How can a binder cover a patch of nonpolar surface while also satisfying the charges around it? That is the problem posed by a helical site on a 4-oxalocrotonate tautomerase-like domain-containing protein from Actinomycetes. Leucine, alanine and cysteine lie here among glutamate, aspartate and arginine, whose charged groups are costly to take out of water without a partner.

Target sequence: MPVAHCHLVEGAYTPEQHRELLTAASCCYAEVLDSPIERVRAFVVRYHPDDVAVAGTLVGAGAPPAPDFTAIVLAGRPATQRQELAARFTDLIVDLLGAQRSLVRGQIVEVDPANWVIAGTAAATTRASEIAGRGGAAQTPS

Starting minibinder, 73 residues: NQLEFYNEQLRILKRIIRKLQRLLRKLKRELRQVPDGSSDHREIERRIRRVKKHIRMLRRMYRKVQRKKRRAQ

Predicted structure:
């Protein structure tokens, strides 16, 4: 299911900017993936300025905070959909945080449905059951 | 309470939309200050299109939440 991690230097952006980014990123996920927003989780992961290096220089020593994101999706999405998601997340970070576009990086991480767990059950098991149920429409009275 | 949840979602979405509308107005002013056909003009035009796309996305979600709220009343 859709999960986004936004890696941000603590203090570089306001709590309001964090809330705005998380809400907008969740909407973007739901729209691009055609998924109910109720399935989306989005996180800010905060880093002390001395725990982030950009081109070998710490942010606490004056390097720019350079936001980064990881967007997790189930495997099987078309490349164009994944590329749109990455582009839209970049746009949101630039437009909502005021980040310099050239410093924004991120990646899409595909997860095998067998390795993604919801309420203790693998997503592959749920998808296989849904497919089998569609194929078994012939019923006998009991 | 489910109505309080929807009301909070609507407030957040409206706040983001207003912020992006202010950014859009700023970008339109900047666009008028650069020569037609310049690389700066094209870059600002691209950013305007992206900001408009954010606004449309958020308005669609706003309407979805409004419908959920009405059904819950």

Two binder helices meet the site. The first lays I12, I16, K19, L20 and L23 across target E20, T23, D95 and L96. The second sets H54 against target D91, L92 and D95, and gathers M57, L58 and M61 around target C27, with basic side chains on either side.

All structures and effects described here are predictions from a model, untested by experiment. Mutations are always in the binder. Each mutant is made from the parent sequence, the best design so far, and replaces it only if computed binding goes up.

## Positions 23 and 54

With L to K at position 23 and H to L at position 54, computed binding stays about level, and the parent sequence stands. Binder K23 gains a salt bridge to target D95, while L54 keeps the histidine's packing but cannot supply its hydrogen bond to that aspartate. Gain and loss may offset each other.

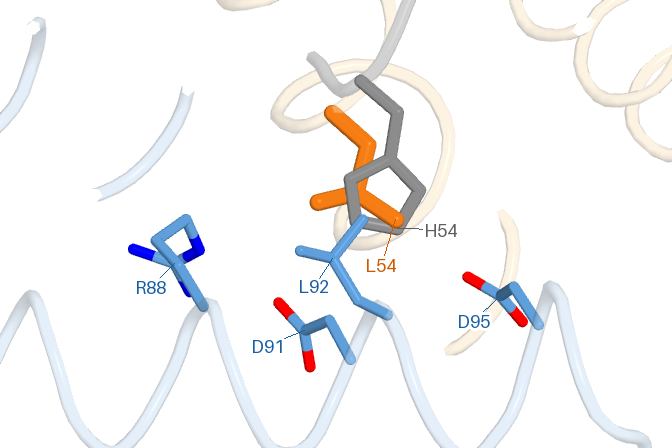
H to L at position 54 near target R88, D91, L92 and D95, with the old side chain gray, the new one orange and target residues blue. In every panel, a dashed line is a polar contact in that particular model; only those that persist from model to model count as bonds in the text.

## Positions 20 and 53

Combining L to A at position 20 with K to I at position 53 sends computed binding sharply down. In the parent sequence, L20 touches target L96 and K53 pairs with target E84. The mutant cannot be placed reliably, so blaming the smaller side chain or the missing charge is only an inference.

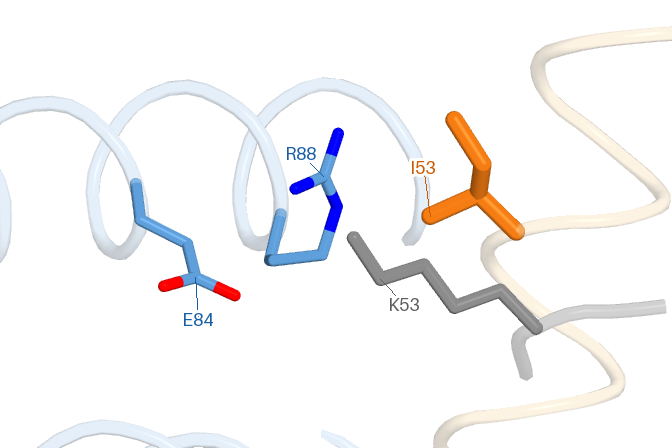
K to I at position 53, with target E84 and R88.

## Positions 20 and 47

L to A at position 20 now comes with R to G at position 47, and computed binding goes far down. Binder A20 no longer reaches target L96, and G47 gives up the salt bridge to target D95. Glycine may also destabilize the helix. Both A20 mutants fare badly, although neither isolates that mutation.

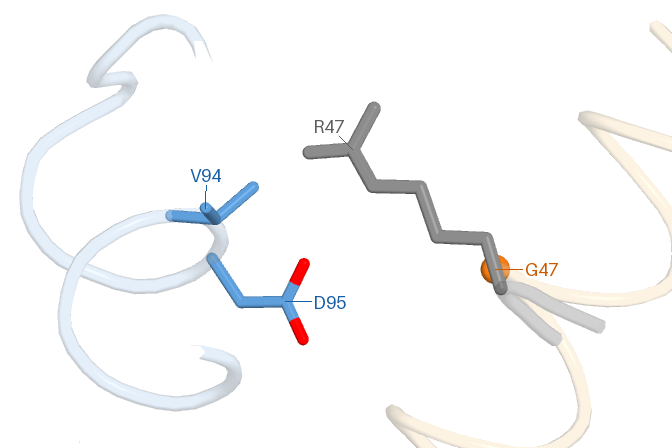
R to G at position 47, with target V94 and D95.

## Positions 20, 23 and 60

This mutant carries L to V at position 20, L to Y at position 23 and R to Q at position 60. Computed binding goes down steeply. The original leucines rest on target L96 and D95, and the arginine pairs with target E31. With no dependable bound arrangement, the new contacts are unknown.

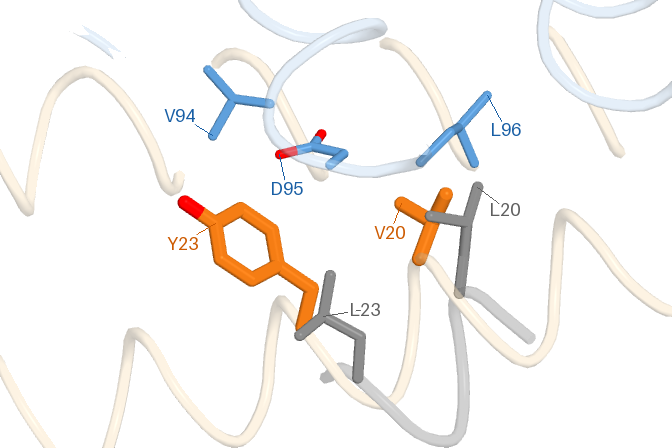
L to V at position 20 and L to Y at position 23, with target V94, D95 and L96.

## Positions 58 and 61

After L to F at position 58 and M to R at position 61, computed binding goes up, making this the parent sequence. The phenyl ring keeps contact with target A24 and C27 and also reaches L92. Binder R61 lies against target C27 and I37, as methionine does. Its hydrocarbon stem may preserve packing while its charge suits an acidic surface, but either mutation could be responsible.

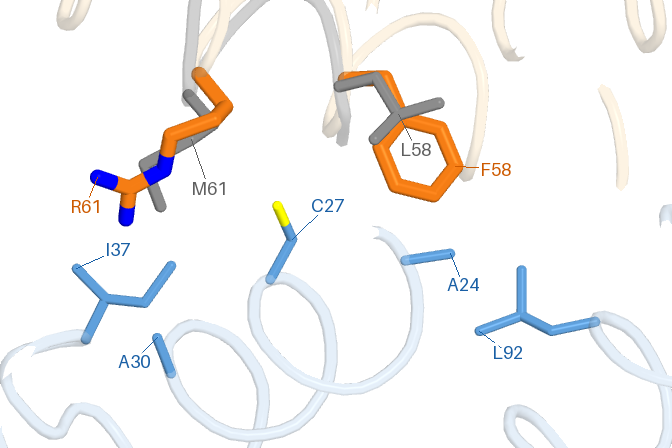
L to F at position 58 and M to R at position 61, with target A24, C27, A30, I37 and L92.

## Positions 12, 20 and 47

Next come I to E at position 12, L to Y at position 20 and R to K at position 47. Computed binding goes down. Binder E12 brings a negative charge close to target E20, and K47 loses the salt bridge to target D95. These costs may outweigh the tyrosine's new hydrogen bond to the same aspartate.

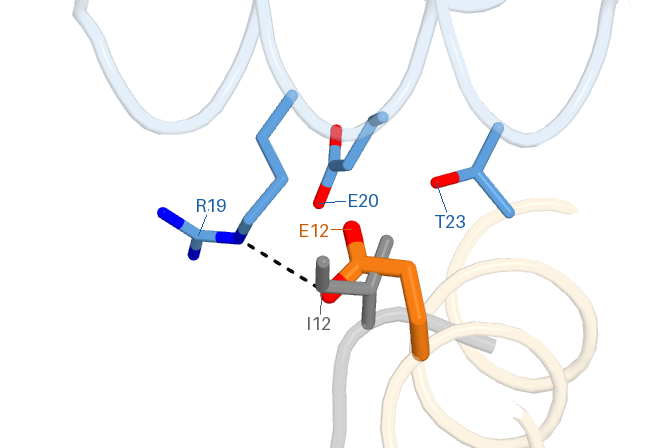
I to E at position 12, with target R19, E20 and T23.

## Positions 23, 46 and 58

Together, L to S at position 23, R to A at position 46 and F to L at position 58 bring computed binding up, and all three enter the parent sequence. Binder S23 still touches target D95, while position 46 has no lasting target contact before or after. The restored leucine keeps only target C27 of the ring's partners. Binder I16 gains packing against target L96, but the contacts do not clearly explain the improvement.

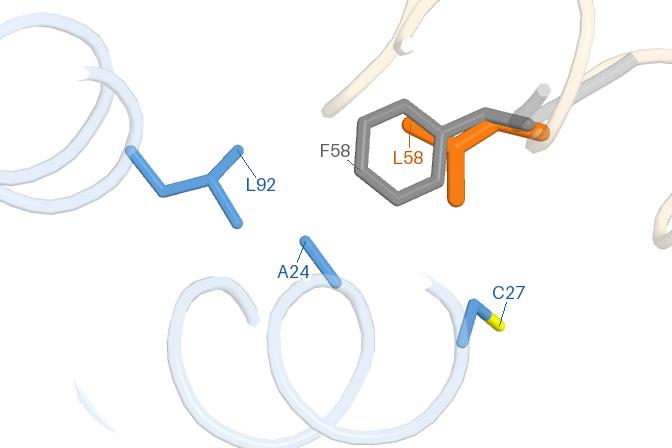
F to L at position 58, with target A24, C27 and L92.

## Positions 12 and 15

With I to N at position 12 and R to H at position 15, computed binding goes down. The isoleucine's packing across target R19, E20 and T23 gives way to a hydrogen bond to T23. Likewise, the arginine's salt bridges to target E16 and E20 become a hydrogen bond to E16. Such bonds compete with water and may be poor compensation.

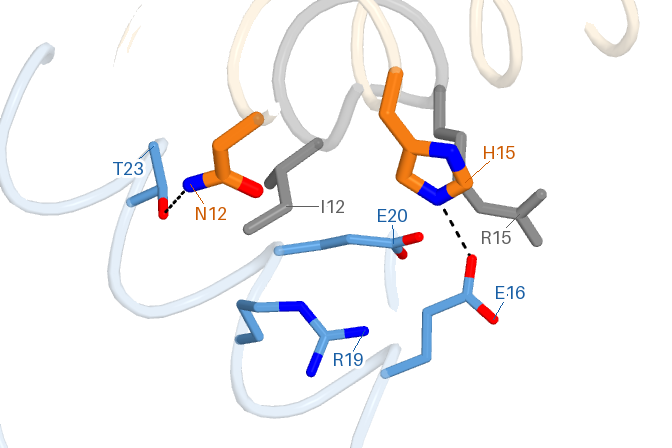
I to N at position 12 and R to H at position 15, with target E16, R19, E20 and T23.

## Positions 20, 43 and 58

L to F at position 20, E to R at position 43 and L to F at position 58 take computed binding down. The rings add contacts with target L92 and A24, respectively, while binder R43 finds no stable partner. Binder H54 loses its hydrogen bond to target R88 and its packing on target L92, so the added bulk may disturb a neighbor.

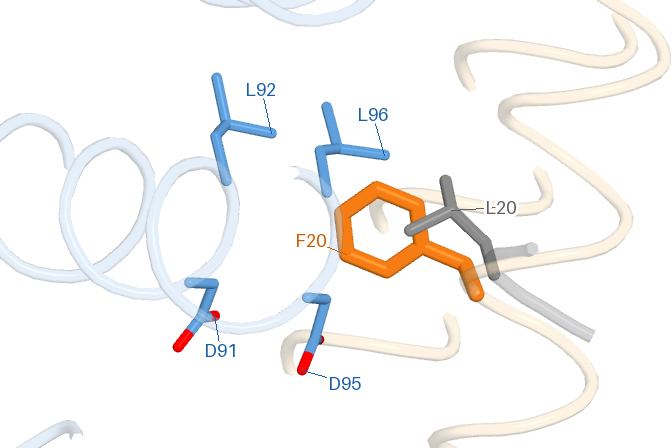
L to F at position 20, with target D91, L92, D95 and L96.

## Positions 19, 53 and 61

The mutations are K to R at position 19, K to R at position 53 and R to A at position 61. Computed binding goes down. The binder shifts: its R19 keeps target E20 but loses L96, and its R53 pairs with target D91 instead of E84. Binder A61 still touches target C27. Even charge-preserving swaps need not preserve contacts, although the lost arginine may also matter.

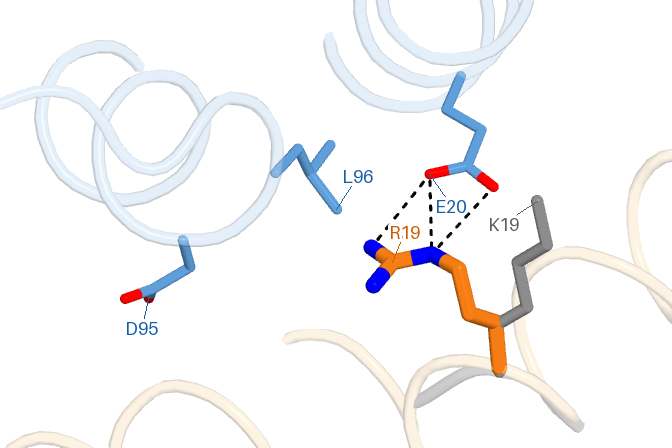
K to R at position 19, with target E20, D95 and L96 and the old binder overlaid on the new pose.

## Positions 15, 16 and 57

Given R to F at position 15, I to L at position 16 and M to Y at position 57, computed binding goes down markedly. Binder F15 only grazes target E16 and E20, where arginine forms salt bridges. The leucine loses target E20, and the tyrosine loses target C28. Leaving the glutamates without their arginine plausibly contributes.

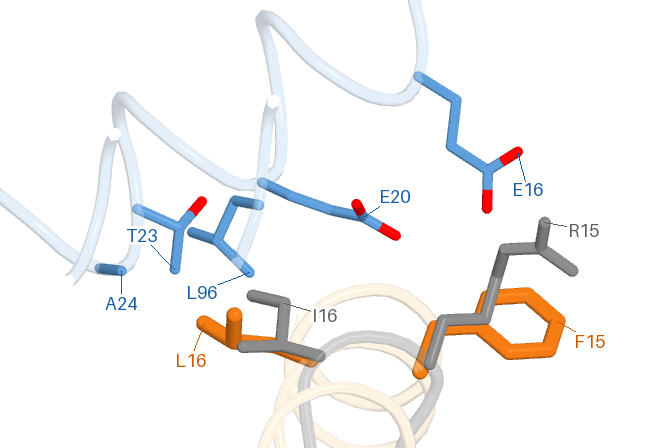
R to F at position 15 and I to L at position 16, with target E16, E20, T23, A24 and L96.

## Positions 23 and 54 again

S to Y at position 23 plus H to W at position 54 drives computed binding far down. The tyrosine hardly reaches target D95. The tryptophan spreads onto target D91 and D95 and hydrogen-bonds to D95 instead of R88. Meanwhile binder I12 loses target E20 and T23, suggesting that the large rings unsettle the first helix.

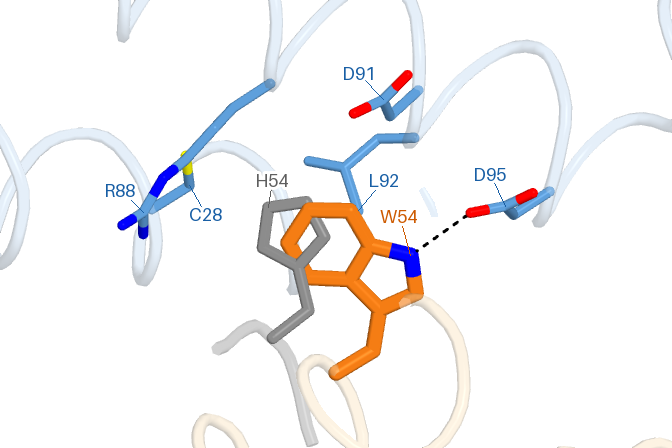
H to W at position 54, with target C28, R88, D91, L92 and D95.

## Positions 12, 19 and 50

For I to M at position 12, K to T at position 19 and R to A at position 50, computed binding goes down. Methionine keeps the isoleucine's partners. Binder T19 trades a salt bridge to target E20 for a hydrogen bond, and A50 loses the bridge to target D91 and packing on target A87 and R88. The removed charges seem the likelier cause.

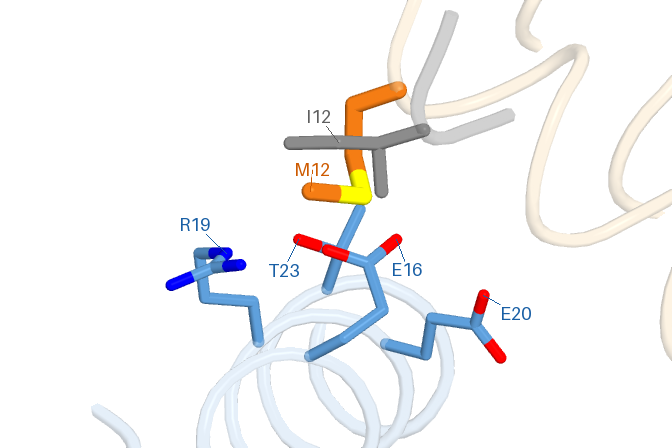
I to M at position 12, with target E16, R19, E20 and T23.

## Positions 53 and 57

When K to R at position 53 joins M to R at position 57, computed binding goes down sharply. Binder R53 loses the salt bridge to target E84. Binder R57 leaves the methionine's place on target C27, C28 and E31 and lies beside target R88, where repulsion probably adds to the cost.

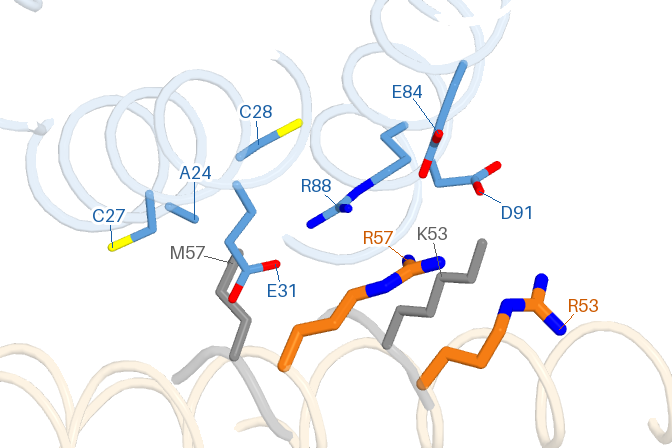
K to R at position 53 and M to R at position 57, with target C27, C28, E31, E84, R88 and D91.

## Positions 57 and 61

M to R at position 57, paired with R to W at position 61, again sends computed binding far down. The tryptophan adds packing on target A30 and I37, but binder R57 once more abandons the cysteines for target R88. The repeated pattern implicates position 57 without isolating it.

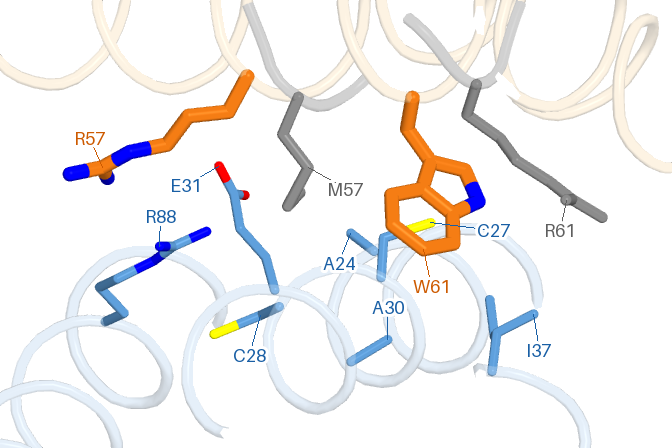
M to R at position 57 and R to W at position 61, with target C27, C28, A30, E31, I37 and R88.

## Positions 20, 23 and 60 again

Here L to F at position 20 accompanies S to L at position 23 and R to N at position 60. Computed binding goes down heavily. The ring adds target L92 and the leucine keeps target D95, but binder N60 loses the salt bridge to target E31. Binder I16 also slips off target A24 and L96, so both pairing and fit may suffer.

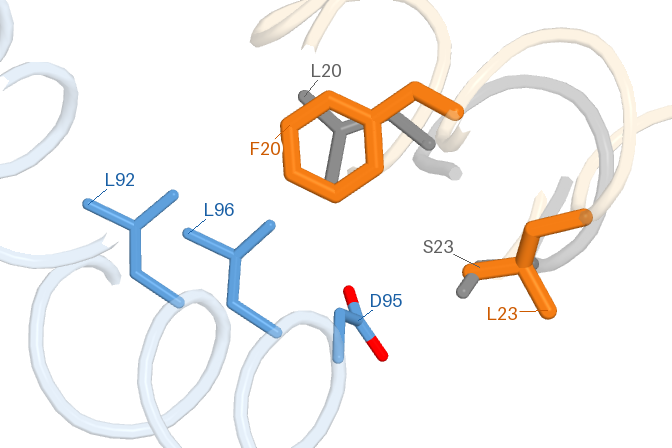
L to F at position 20 and S to L at position 23, with target L92, D95 and L96.

## Positions 47 and 50

With R to D at position 47 and R to Q at position 50, computed binding goes far down. In the parent sequence, both arginines lie near target R101, and R50 pairs with target D91. The mutant's placement is too uncertain to read, but a more negative helix probably suits the nearby target aspartates poorly.

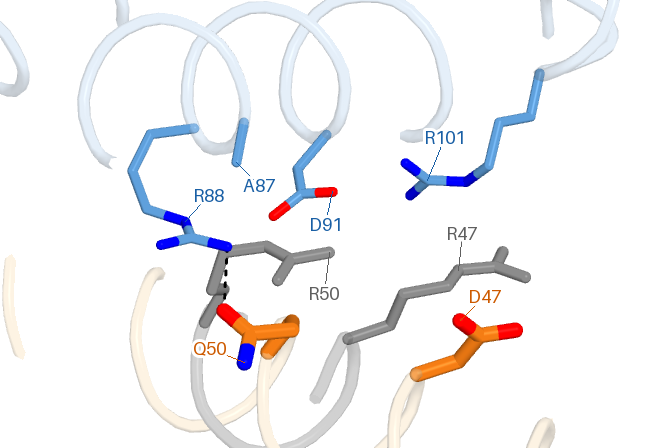
R to D at position 47 and R to Q at position 50, with target A87, R88, D91 and R101.

## Positions 12, 43 and 54

I to T at position 12, E to G at position 43 and H to I at position 54 bring computed binding steeply down. Binder T12 retains only target T23, and I54 cannot hydrogen-bond to target R88. The glycine gives up just a faint contact with target R101, though it may loosen the helix.

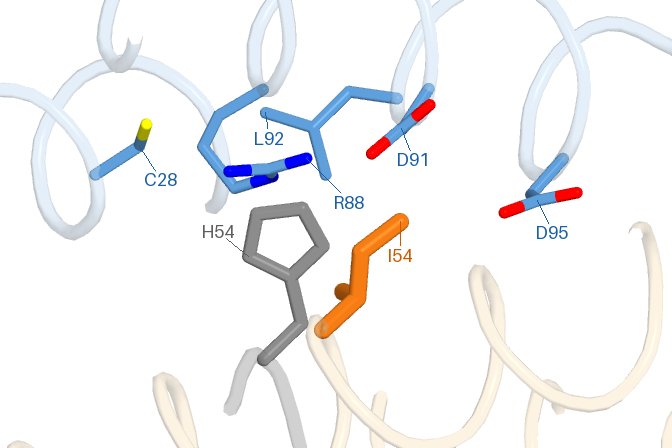
H to I at position 54, with target C28, R88, D91, L92 and D95.

## What the predictions favor

The best design is the mutant made at positions 23, 46 and 58, whose computed binding is far above that of the start. Its net mutations are L to S at position 23, R to A at position 46 and M to R at position 61.

Final sequence: NQLEFYNEQLRILKRIIRKLQRSLRKLKRELRQVPDGSSDHREIEARIRRVKKHIRMLRRRYRKVQRKKRRAQ

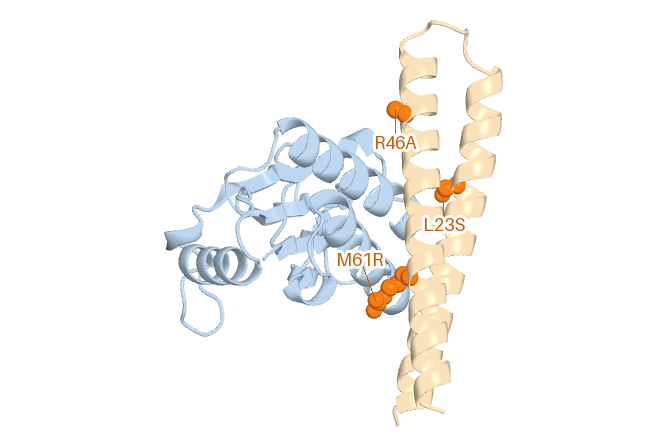
The final complex, with the target pale blue, the binder pale orange and side chains that differ from the start as orange spheres.

Because every mutant combines mutations, preferences at single positions remain inferences. The predictions favor medium-sized nonpolar side chains at the center: binder I12 and I16 over target T23, binder L20 against target L96, and binder M57 and L58 at target C27. At binder position 54, histidine offers both packing and a hydrogen bond. Serine suffices at position 23, and arginine is accommodated at 61.

Around this center, they favor long, positive side chains: binder R15 and K19 for the target's E16 and E20 patch, and binder R50, K53 and R60 for target D91, E84 and E31, respectively. They disfavor removing those charges, adding acids at binder positions 12 or 47, shrinking position 20, putting arginine at 57, or introducing glycine into the helix. Larger aromatic rings at positions 20 or 54 are also best avoided, since they touch more of the target yet accompany lower computed binding.